Mutating a helical minibinder against the mobilization protein MobC

A surface crowded with charged side chains is an awkward thing to bind. Arginine, lysine and carboxylates are comfortable in water, and a partner that covers them must replace that water with suitably placed polar groups. The site on mobilization protein MobC from Gammaproteobacteria posed this problem: it was largely helical and rich in basic residues, with some acidic ones among them and a loop at one edge. The binder was a 94-residue helical miniprotein.

Target sequence: MNVKDIEYLRQLVNRFSGFNSPTDTQKLLIALGNKKDRTAEDDKKVSILLKAEKKAEELHTARQKARDLVGAEKQAARKLETRKKVIWGSALKTASISNPKIAQLMRKLYDEGYVSDKDKDAVKGDYEAIPSSSIP

Starting binder sequence: SDDEKESVKEDIKETVEKLEELLKEEEKKATNEDQKESIKLAKKIVKAAKKLDLKKGKKYFKKLEKFKYQARDEGRMDIYLDSRELVKLLEELQ

Co-folded model of the target and the binder:
């Protein structure tokens, strides 16, 4: 076995030896790694198991990166949706200052329950500043 | 934002369901009392997150992180990844 494989085997044996319930594969690696005089057949077994462990680590890393990417995309989509609501809400409020029909629309949205009960207090001042109706 | 929090809560429910299924399979295979007790604790943590009980969720948040790292260190990759996702979602909900 080359120096890199010997060091990797030592690292895995140290890690797996700390497990409460190692798998059968991990138990075999521990046993082979602690063996003082490995045969050529033992070294073949170690090589197979180290290659399998390396690929499992690569798969694990790739799966973690994919989940992080999907999570970041979901988070970005949530923030964009919130920003869109702020943009449209801001535009509506700005237009209501100079457009009485839009101002009455805002009052109607409040009256018809489109503003949740928990949010009504936050916008009540804006609502009360809009005339109920000046048109007979 | 309340809409962001509701979307996060939906993702939490989905992740909790995956974890519950994985823990159910592990419970069938548990062979010693330490494994059984660890699985019982994990099920309590996951059940608290499923109900979106913020008080119990915060109480068990540190225990969930410990369970996540134990799963990683034991090579239980699916449980680790789902637990890790649950931790991140609970942090986002804060």
């Amino acid at each position: 076995m080359n120096v890199k494989d010997i060091e990797y085997l030592r690292q895995l044996v140290n890690r797996f030896s700390g497990f409460n319930s190692p798998t059968d594969t991990q138990k075999l690696l521990i046993a082979l790694g602690n063996k003082k005089d490995r045969t050529a057949e033992d070294d073949k077994k170690v090589s197979i198991l180290l290659k399998a462990e390396k690929k499992a680590e690569e798969l694990h890393t790739a799966r973690q990166k994919a989940r992080d990417l999907v999570g970041a995309e979901k988070q970005a989509a949530r923030k964009l949706e919130t920003r869109k609501k702020v943009i449209w809400g801001s535009a509506l409020k700005t237009a209501s200052i100079s457009n009485p029909k839009i101002a009455q629309l805002m009052r109607k949205l409040y009256d018809e329950g489109y503003v949740s009960d928990k949010d009504k207090d936050a916008v009540k001042g804006d609502y009360e500043a809009i005339p109920s109706s000046s048109i007979p | 934002s309340d809409d962001e929090k509701e979307s996060v809560k939906e993702d939490i429910k989905e992740t909790v369901e995956k974890l519950e299924e994985l823990l159910k399979e592990e419970e069938k295979k548990a062979t010693n009392e330490d494994q059984k007790e660890s699985i019982k604790l994990a099920k309590k943590i996951v059940k608290a997150a499923k109900k979106l009980d913020l008080k119990k969720g915060k109480k068990y948040f540190k225990k969930l992180e410990k369970f996540k790292y134990q799963a990683r260190d034991e090579g239980r990759m699916d449980i680790y990844l789902d637990s890790r996702e649950l931790v991140k979602l609970l942090e986002e909900l804060q």

Nothing was tested at the bench, and all structures and binding outcomes here came from computation. In the starting model, binder helix 1 lay against target Lys74, Arg78, Thr82, Lys85 and Lys118, while helix 4 ran along the target from His60 to Arg78. Helices 2 and 3 reached the loop around target Phe19 and Ser21. In each round, a script mutated the incumbent, meaning the best design so far, and the variant was compared with it.

Round 1. Binding-wise, the T15I variant was predicted to be improved. Position 15, in binder helix 1, had no lasting contact with the target as either threonine or isoleucine. The binder shifted, however, so that its Asn32 rested against target Ser21 and its Asp34 against target Asn20, with a hydrogen bond to the Asn20 backbone. Isoleucine is more hydrophobic than threonine and better suited to a helix, so it may have acted through the binder's own fold. T15I was carried forward.

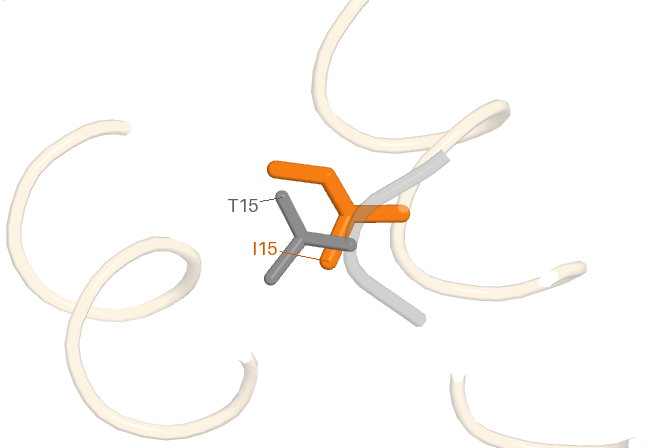
T15I, with no target residue near enough to draw; close-ups show the old side chain in gray, the new in orange and target residues in blue. Each close-up shows one of several predicted models, with close polar atoms joined by dashes; some don't hold up in repeat predictions, and the text doesn't count them.

Round 2. Owing to R84S, the modelled complex weakened greatly. Arg84 in binder helix 4 had lain against target Gln64 and formed a salt bridge with target Asp68. With serine there, the binder could not be placed reliably. Serine is short and uncharged, so it presumably could neither cover the glutamine nor reach the carboxylate. The incumbent stayed.

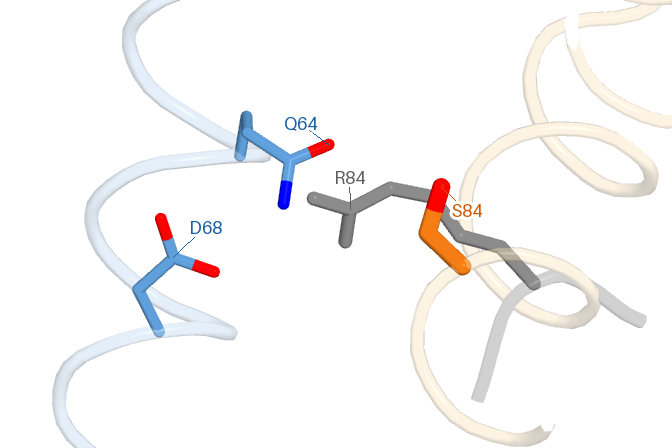
R84S with target Gln64 and Asp68.

Round 3. For E92R, the computation gave far weaker binding to the target. Glu92, near the end of binder helix 4, had leaned on target Gln75 and paired with target Arg78. The variant had no trustworthy binding geometry, so its contacts could not be read. Reversing the charge probably removed an attraction and put a repulsion in its place. The mutation was discarded.

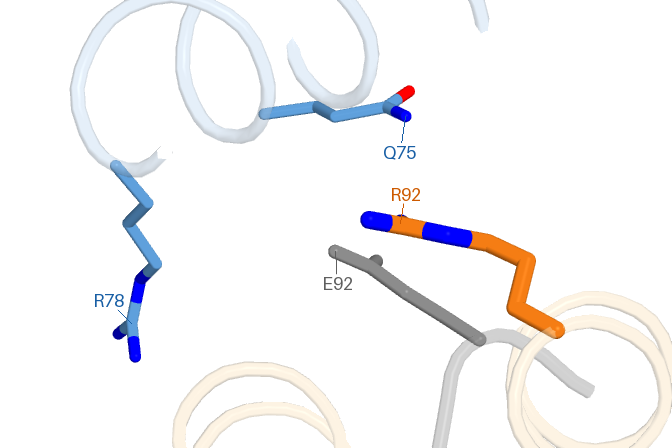
E92R with target Gln75 and Arg78.

Round 4. The mutant K88R was classified as affinity-neutral in the prediction. Lys88 in binder helix 4 had formed a salt bridge with target Asp68, and arginine kept it while fitting more closely against that residue. The binder moved, gaining a hydrogen bond from its Glu4 to the backbone of target Lys79 but giving up the loop contacts acquired in round 1. Either cation seemed adequate here, and lysine was retained.

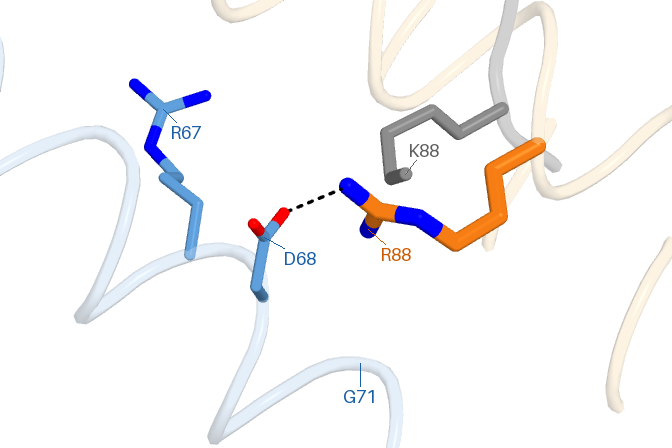
K88R with target Arg67, Asp68 and Gly71.

Round 5. In mutant D34Y, predicted target binding was preserved. Asp34 in binder helix 2 had nestled against target Asn20 and Ser21, hydrogen-bonding to both backbones and to the Asn20 side chain. Tyrosine merely grazed Ser21, and the salt bridges from binder Lys68 to target Glu57 and from binder Lys88 to target Asp68 also disappeared. The contacts did not explain why these losses cost so little. With no gain, the incumbent stood.

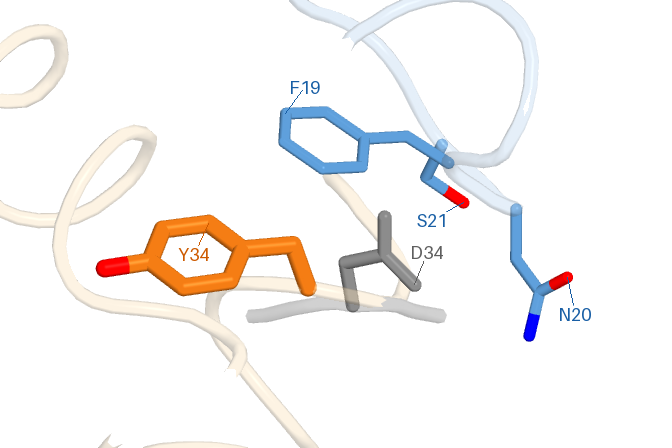
D34Y with target Phe19, Asn20 and Ser21.

Round 6. When K68M was introduced, the modelled complex with the target was weaker. Lys68 in binder helix 3 had paired with target Glu57 and rested on target His60. Methionine, similar in length but uncharged, held on to neither. The binder shifted and lost the contacts of its Asp2 with target Lys118 and its Asn32 with target Ser21, as well as the hydrogen bond from its Glu4 to target Thr82. A nonpolar chain apparently could not replace the cation, and the mutation was dropped.

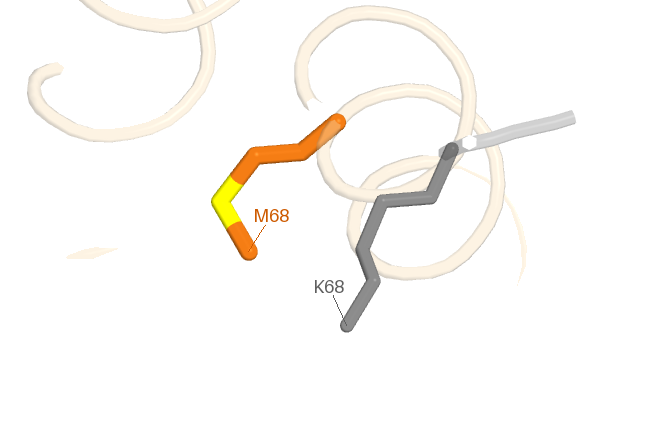
K68M, with the old binder laid onto the new pose and no target residue near enough to draw.

Round 7. In binding terms, the E4I/K88Q variant was predicted to be severely impaired. Glu4 in binder helix 1 had lain against target Arg78 and Thr82 and hydrogen-bonded to the threonine, while binder Lys88 had paired with target Asp68. No dependable pose emerged for the variant. Isoleucine cannot make that hydrogen bond and glutamine cannot form a salt bridge, so either change, or both, may have been responsible. Neither was kept.

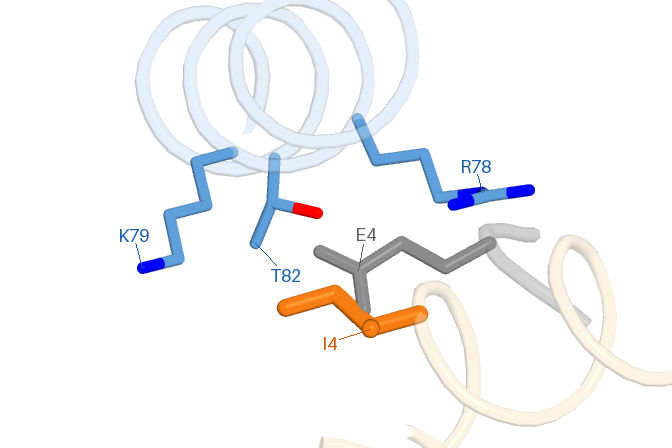
E4I with target Arg78, Lys79 and Thr82.

Round 8. As a result of D2G, the predicted complex weakened sharply. Asp2, at the start of binder helix 1, had formed a salt bridge with target Lys118, whereas glycine made no persistent contact. Hydrogen bonds from binder Glu4 to target Thr82 and from binder Ser7 to target Arg78 went too, along with the pairing of binder Lys68 and target Glu57. Aspartate tends to stabilize the first turn of a helix, so flexible glycine may have loosened this end besides removing a charge. Asp2 remained.

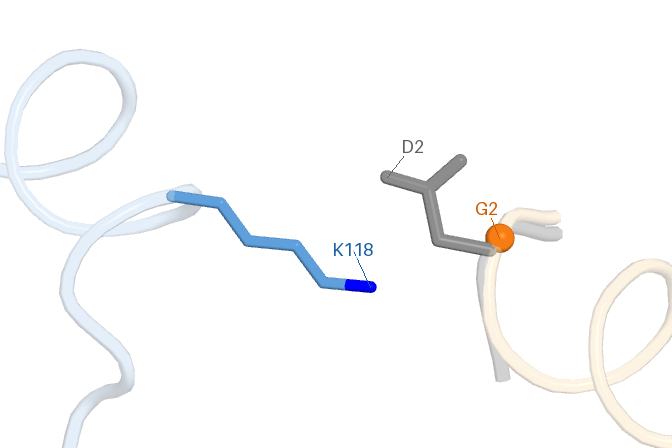
D2G with target Lys118.

Round 9. The computed result for Q70P was essentially unaltered binding. Gln70 in binder helix 3 had touched target Phe19 and hydrogen-bonded to the backbone of target Ser21; proline only brushed target Gln26. Binder Lys68 and Arg72 lost their salt bridges to target Glu57, and binder Glu74 left target Thr23. Proline usually disturbs a helix, and the contacts offered no reason for this tolerance. The incumbent was unchanged.

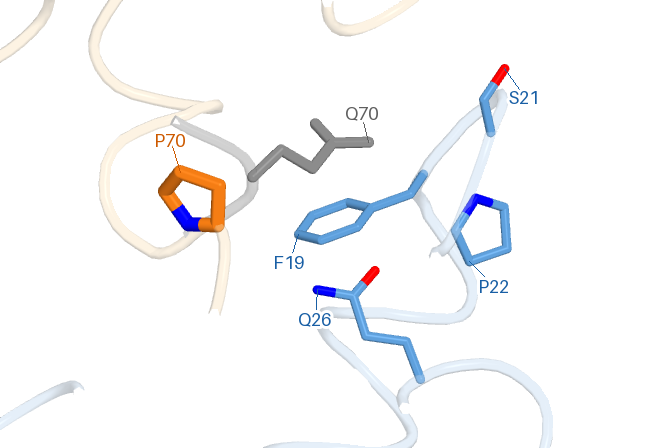
Q70P with target Phe19, Ser21, Pro22 and Gln26.

Round 10. The mutant K68R was classed as affinity-enhancing by the prediction. Like lysine before it, arginine at this helix 3 position formed a salt bridge with target Glu57 and lay against target His60, so the contacts alone did not account for the gain. Its broad, flat guanidinium group may have engaged the carboxylate and the histidine ring with better geometry. The variant, carrying T15I/K68R, became the incumbent.

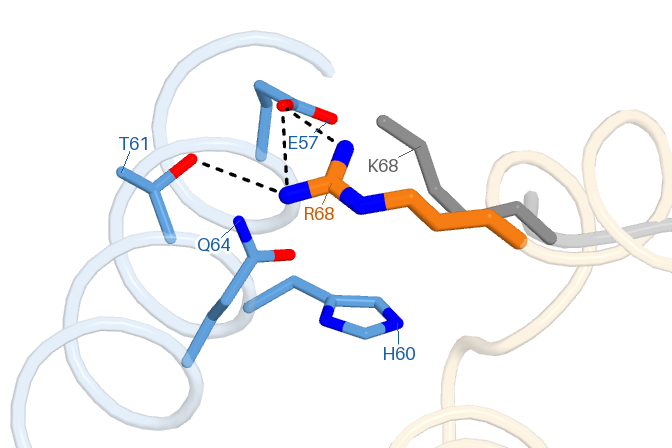
K68R with target Glu57, His60, Thr61 and Gln64.

Round 11. In mutant S1I/D34Y, computed target binding was diminished. Ser1, at the binder's N-terminus, had hydrogen-bonded to target Thr82, which isoleucine scarcely reached. Tyrosine at binder position 34 gave up the aspartate's hold on target Asn20 and Ser21. Binder Glu33 also left Asn20, although binder Arg72 settled against target Glu57. Since D34Y alone had been neutral, suspicion fell on S1I, but that test had used an earlier incumbent and could not settle the matter. Both mutations were set aside.

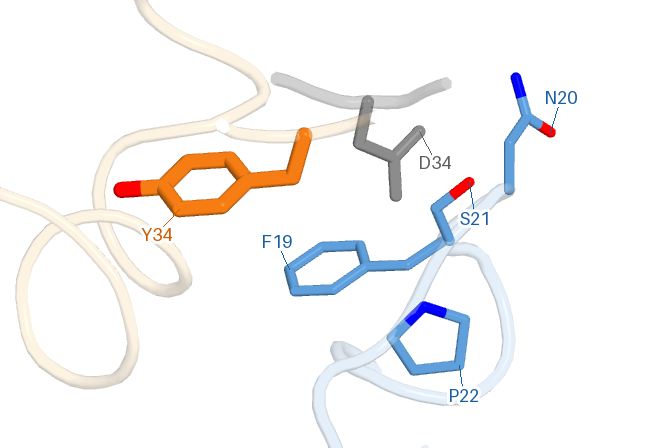
D34Y with target Phe19, Asn20, Ser21 and Pro22.

Round 12. When M77A/E85D was introduced, the complex was predicted to be tighter. Both positions lay in binder helix 4. Met77 had rested on target His60 and Arg63, which alanine hardly touched. Glu85, though paired with target Arg67 in the starting model, by now only skimmed Arg67 and Gly71, and aspartate restored the salt bridge. The shorter acid may have presented its charge better, or the smaller residue at 77 may have let the helix settle. Their contributions could not be separated, and both joined the incumbent.

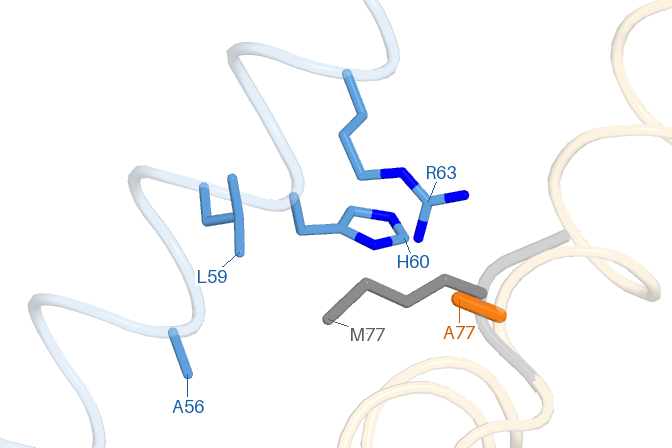
M77A with target Ala56, Leu59, His60 and Arg63.

Round 13. For binding, the D34M/E92D variant was predicted to be heavily impaired. Methionine at binder position 34 lost the backbone hydrogen bonds to target Asn20 and Ser21 and only glanced off Phe19 and Asn20. Aspartate at binder position 92 lost the salt bridge to target Arg78 and kept just a trace of contact with Gln75. Binder Glu33 and Tyr69 also came away from target Asn20 and from Phe16 and Phe19, respectively. Aspartate may have been too short at 92, though neither mutation was tested alone. The pair was rejected.

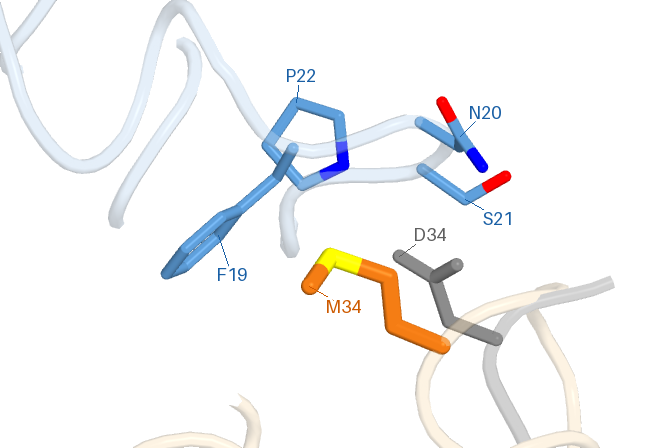
D34M with target Phe19, Asn20, Ser21 and Pro22.

Round 14. Owing to L81I, the modelled complex weakened. Leu81 in binder helix 4 had fitted among target His60, Arg63, Gln64 and Arg67, with a backbone hydrogen bond to Arg67. Isoleucine lost that bond and the Gln64 contact, and binder Glu33 and Tyr69 again let go of target Asn20, Phe16 and Phe19. The two side chains are isomers, so shape was the likely cause: isoleucine branches closer to the backbone. Leucine stayed.

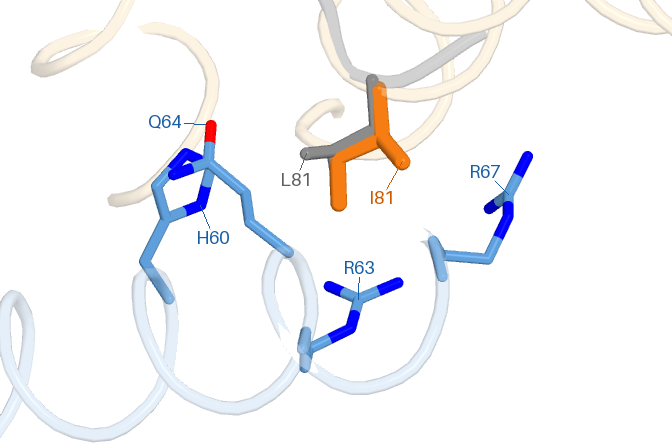
L81I with target His60, Arg63, Gln64 and Arg67.

Round 15. Computed for V8Y was weaker binding to the target. Both valine and tyrosine at this position in binder helix 1 lay against target Arg78. With tyrosine, however, binder Glu92 lost its salt bridge to Arg78 and its contact with target Gln75, and binder Ser1 lost its hydrogen bond to target Thr82. The large ring may have crowded the space where helices 1 and 4 shared that arginine. Valine was retained.

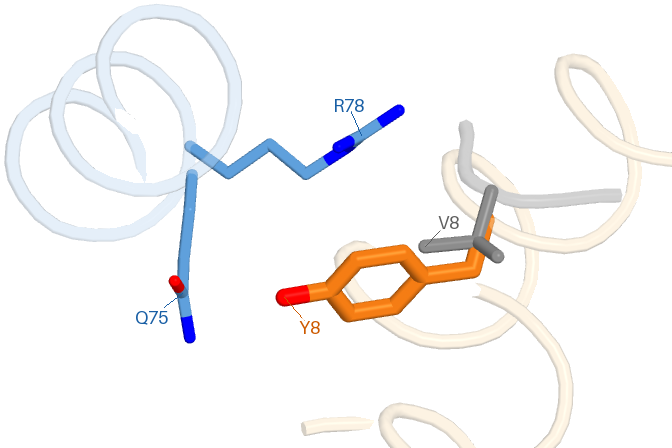
V8Y with target Gln75 and Arg78.

Round 16. The mutant R68K fell into the affinity-reducing class in the prediction. In the incumbent, binder Arg68 had paired with target Glu57 and hydrogen-bonded to target His60; lysine simply rested against the histidine. Binder Glu33 and Tyr69 lost touch with target Asn20 and Phe19, respectively. This reversal agreed with round 10 and suggested that the guanidinium group offered more than charge alone. Arginine was kept.

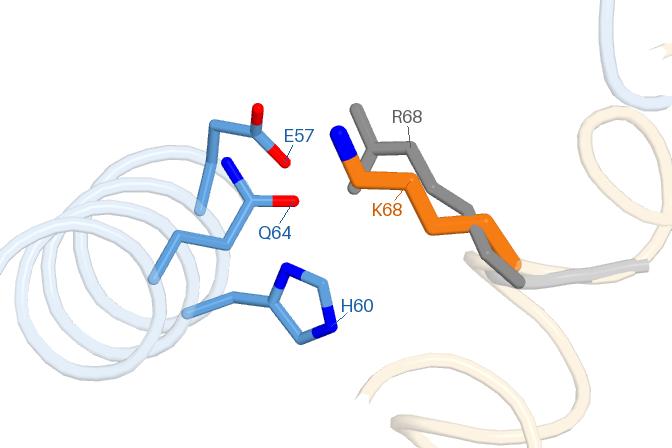
R68K with target Glu57, His60 and Gln64.

Round 17. In mutant R72Y/D82Q, modelled target binding was greatly diminished. Arg72 in binder helix 3 had bridged target Glu53 and Glu57 while lying against Ala56 and His60. Tyrosine contacted Glu57 and hydrogen-bonded to His60 but had no charge to offer. In helix 4, glutamine surrendered the salt bridge between binder Asp82 and target Arg67. Binder Tyr69 gained contact with Glu57, while binder Ser1 and Glu4 lost contacts with target Thr82. The missing ion pairs probably outweighed the new contacts, though the blame could not be divided. Neither mutation advanced.

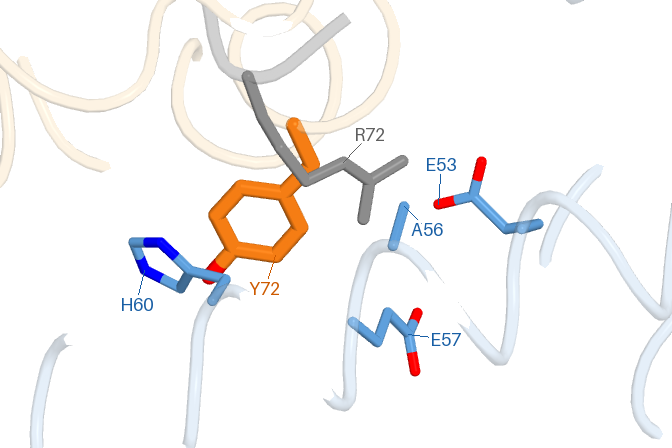
R72Y with target Glu53, Ala56, Glu57 and His60.

Round 18. When E33S was introduced, the predicted complex was no different in strength. Glu33 in binder helix 2 had rested against target Asn20, while serine made only faint contact with Asn20 and Ser21. The glutamate had formed no salt bridge with the target and seemed to contribute little. The incumbent remained.

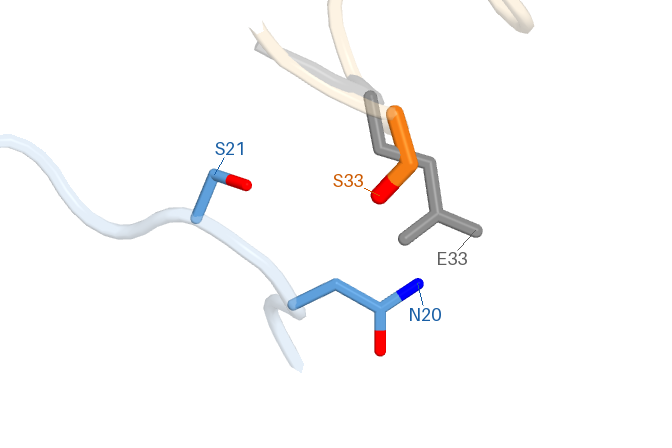
E33S with target Asn20 and Ser21.

The best design overall was the one from round 12, carrying T15I/K68R/M77A/E85D. It was predicted to bind far better than the starting design, with a confidently modelled interface.

Final binder sequence: SDDEKESVKEDIKEIVEKLEELLKEEEKKATNEDQKESIKLAKKIVKAAKKLDLKKGKKYFKKLEKFRYQARDEGRADIYLDSRDLVKLLEELQ

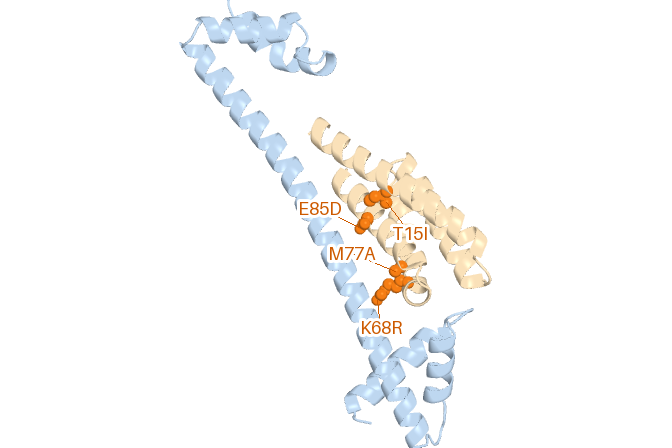
The whole final complex, with the target in pale blue, the binder in pale orange and the side chains that differ from the start as orange spheres.

For this target, the predictions favored charges matched to each local patch. On the binder, that meant Asp2 facing target Lys118, Glu92 facing target Arg78, Arg84 facing target Asp68, and arginine rather than lysine or methionine at 68, facing target Glu57 and His60. Either cation served at binder position 88. The favored design also set Arg72 against target Glu53 and Glu57, Glu4 against target Thr82, and Asp82 and Asp85 against target Arg67, with a small Ala77 nearby, although these positions were changed only in pairs.

Among nonpolar binder residues, the predictions favored leucine at 81, compact valine at 8 and isoleucine at 15, away from the interface. Binder positions 33, 34 and 70, by the target loop, tolerated the single mutations tried. The changes to avoid, on this computed evidence, were stripping the charge from positions 2, 68 or 84, placing a cation at 92, adding bulk at 8 beside target Arg78, and branching the side chain at 81 close to the backbone.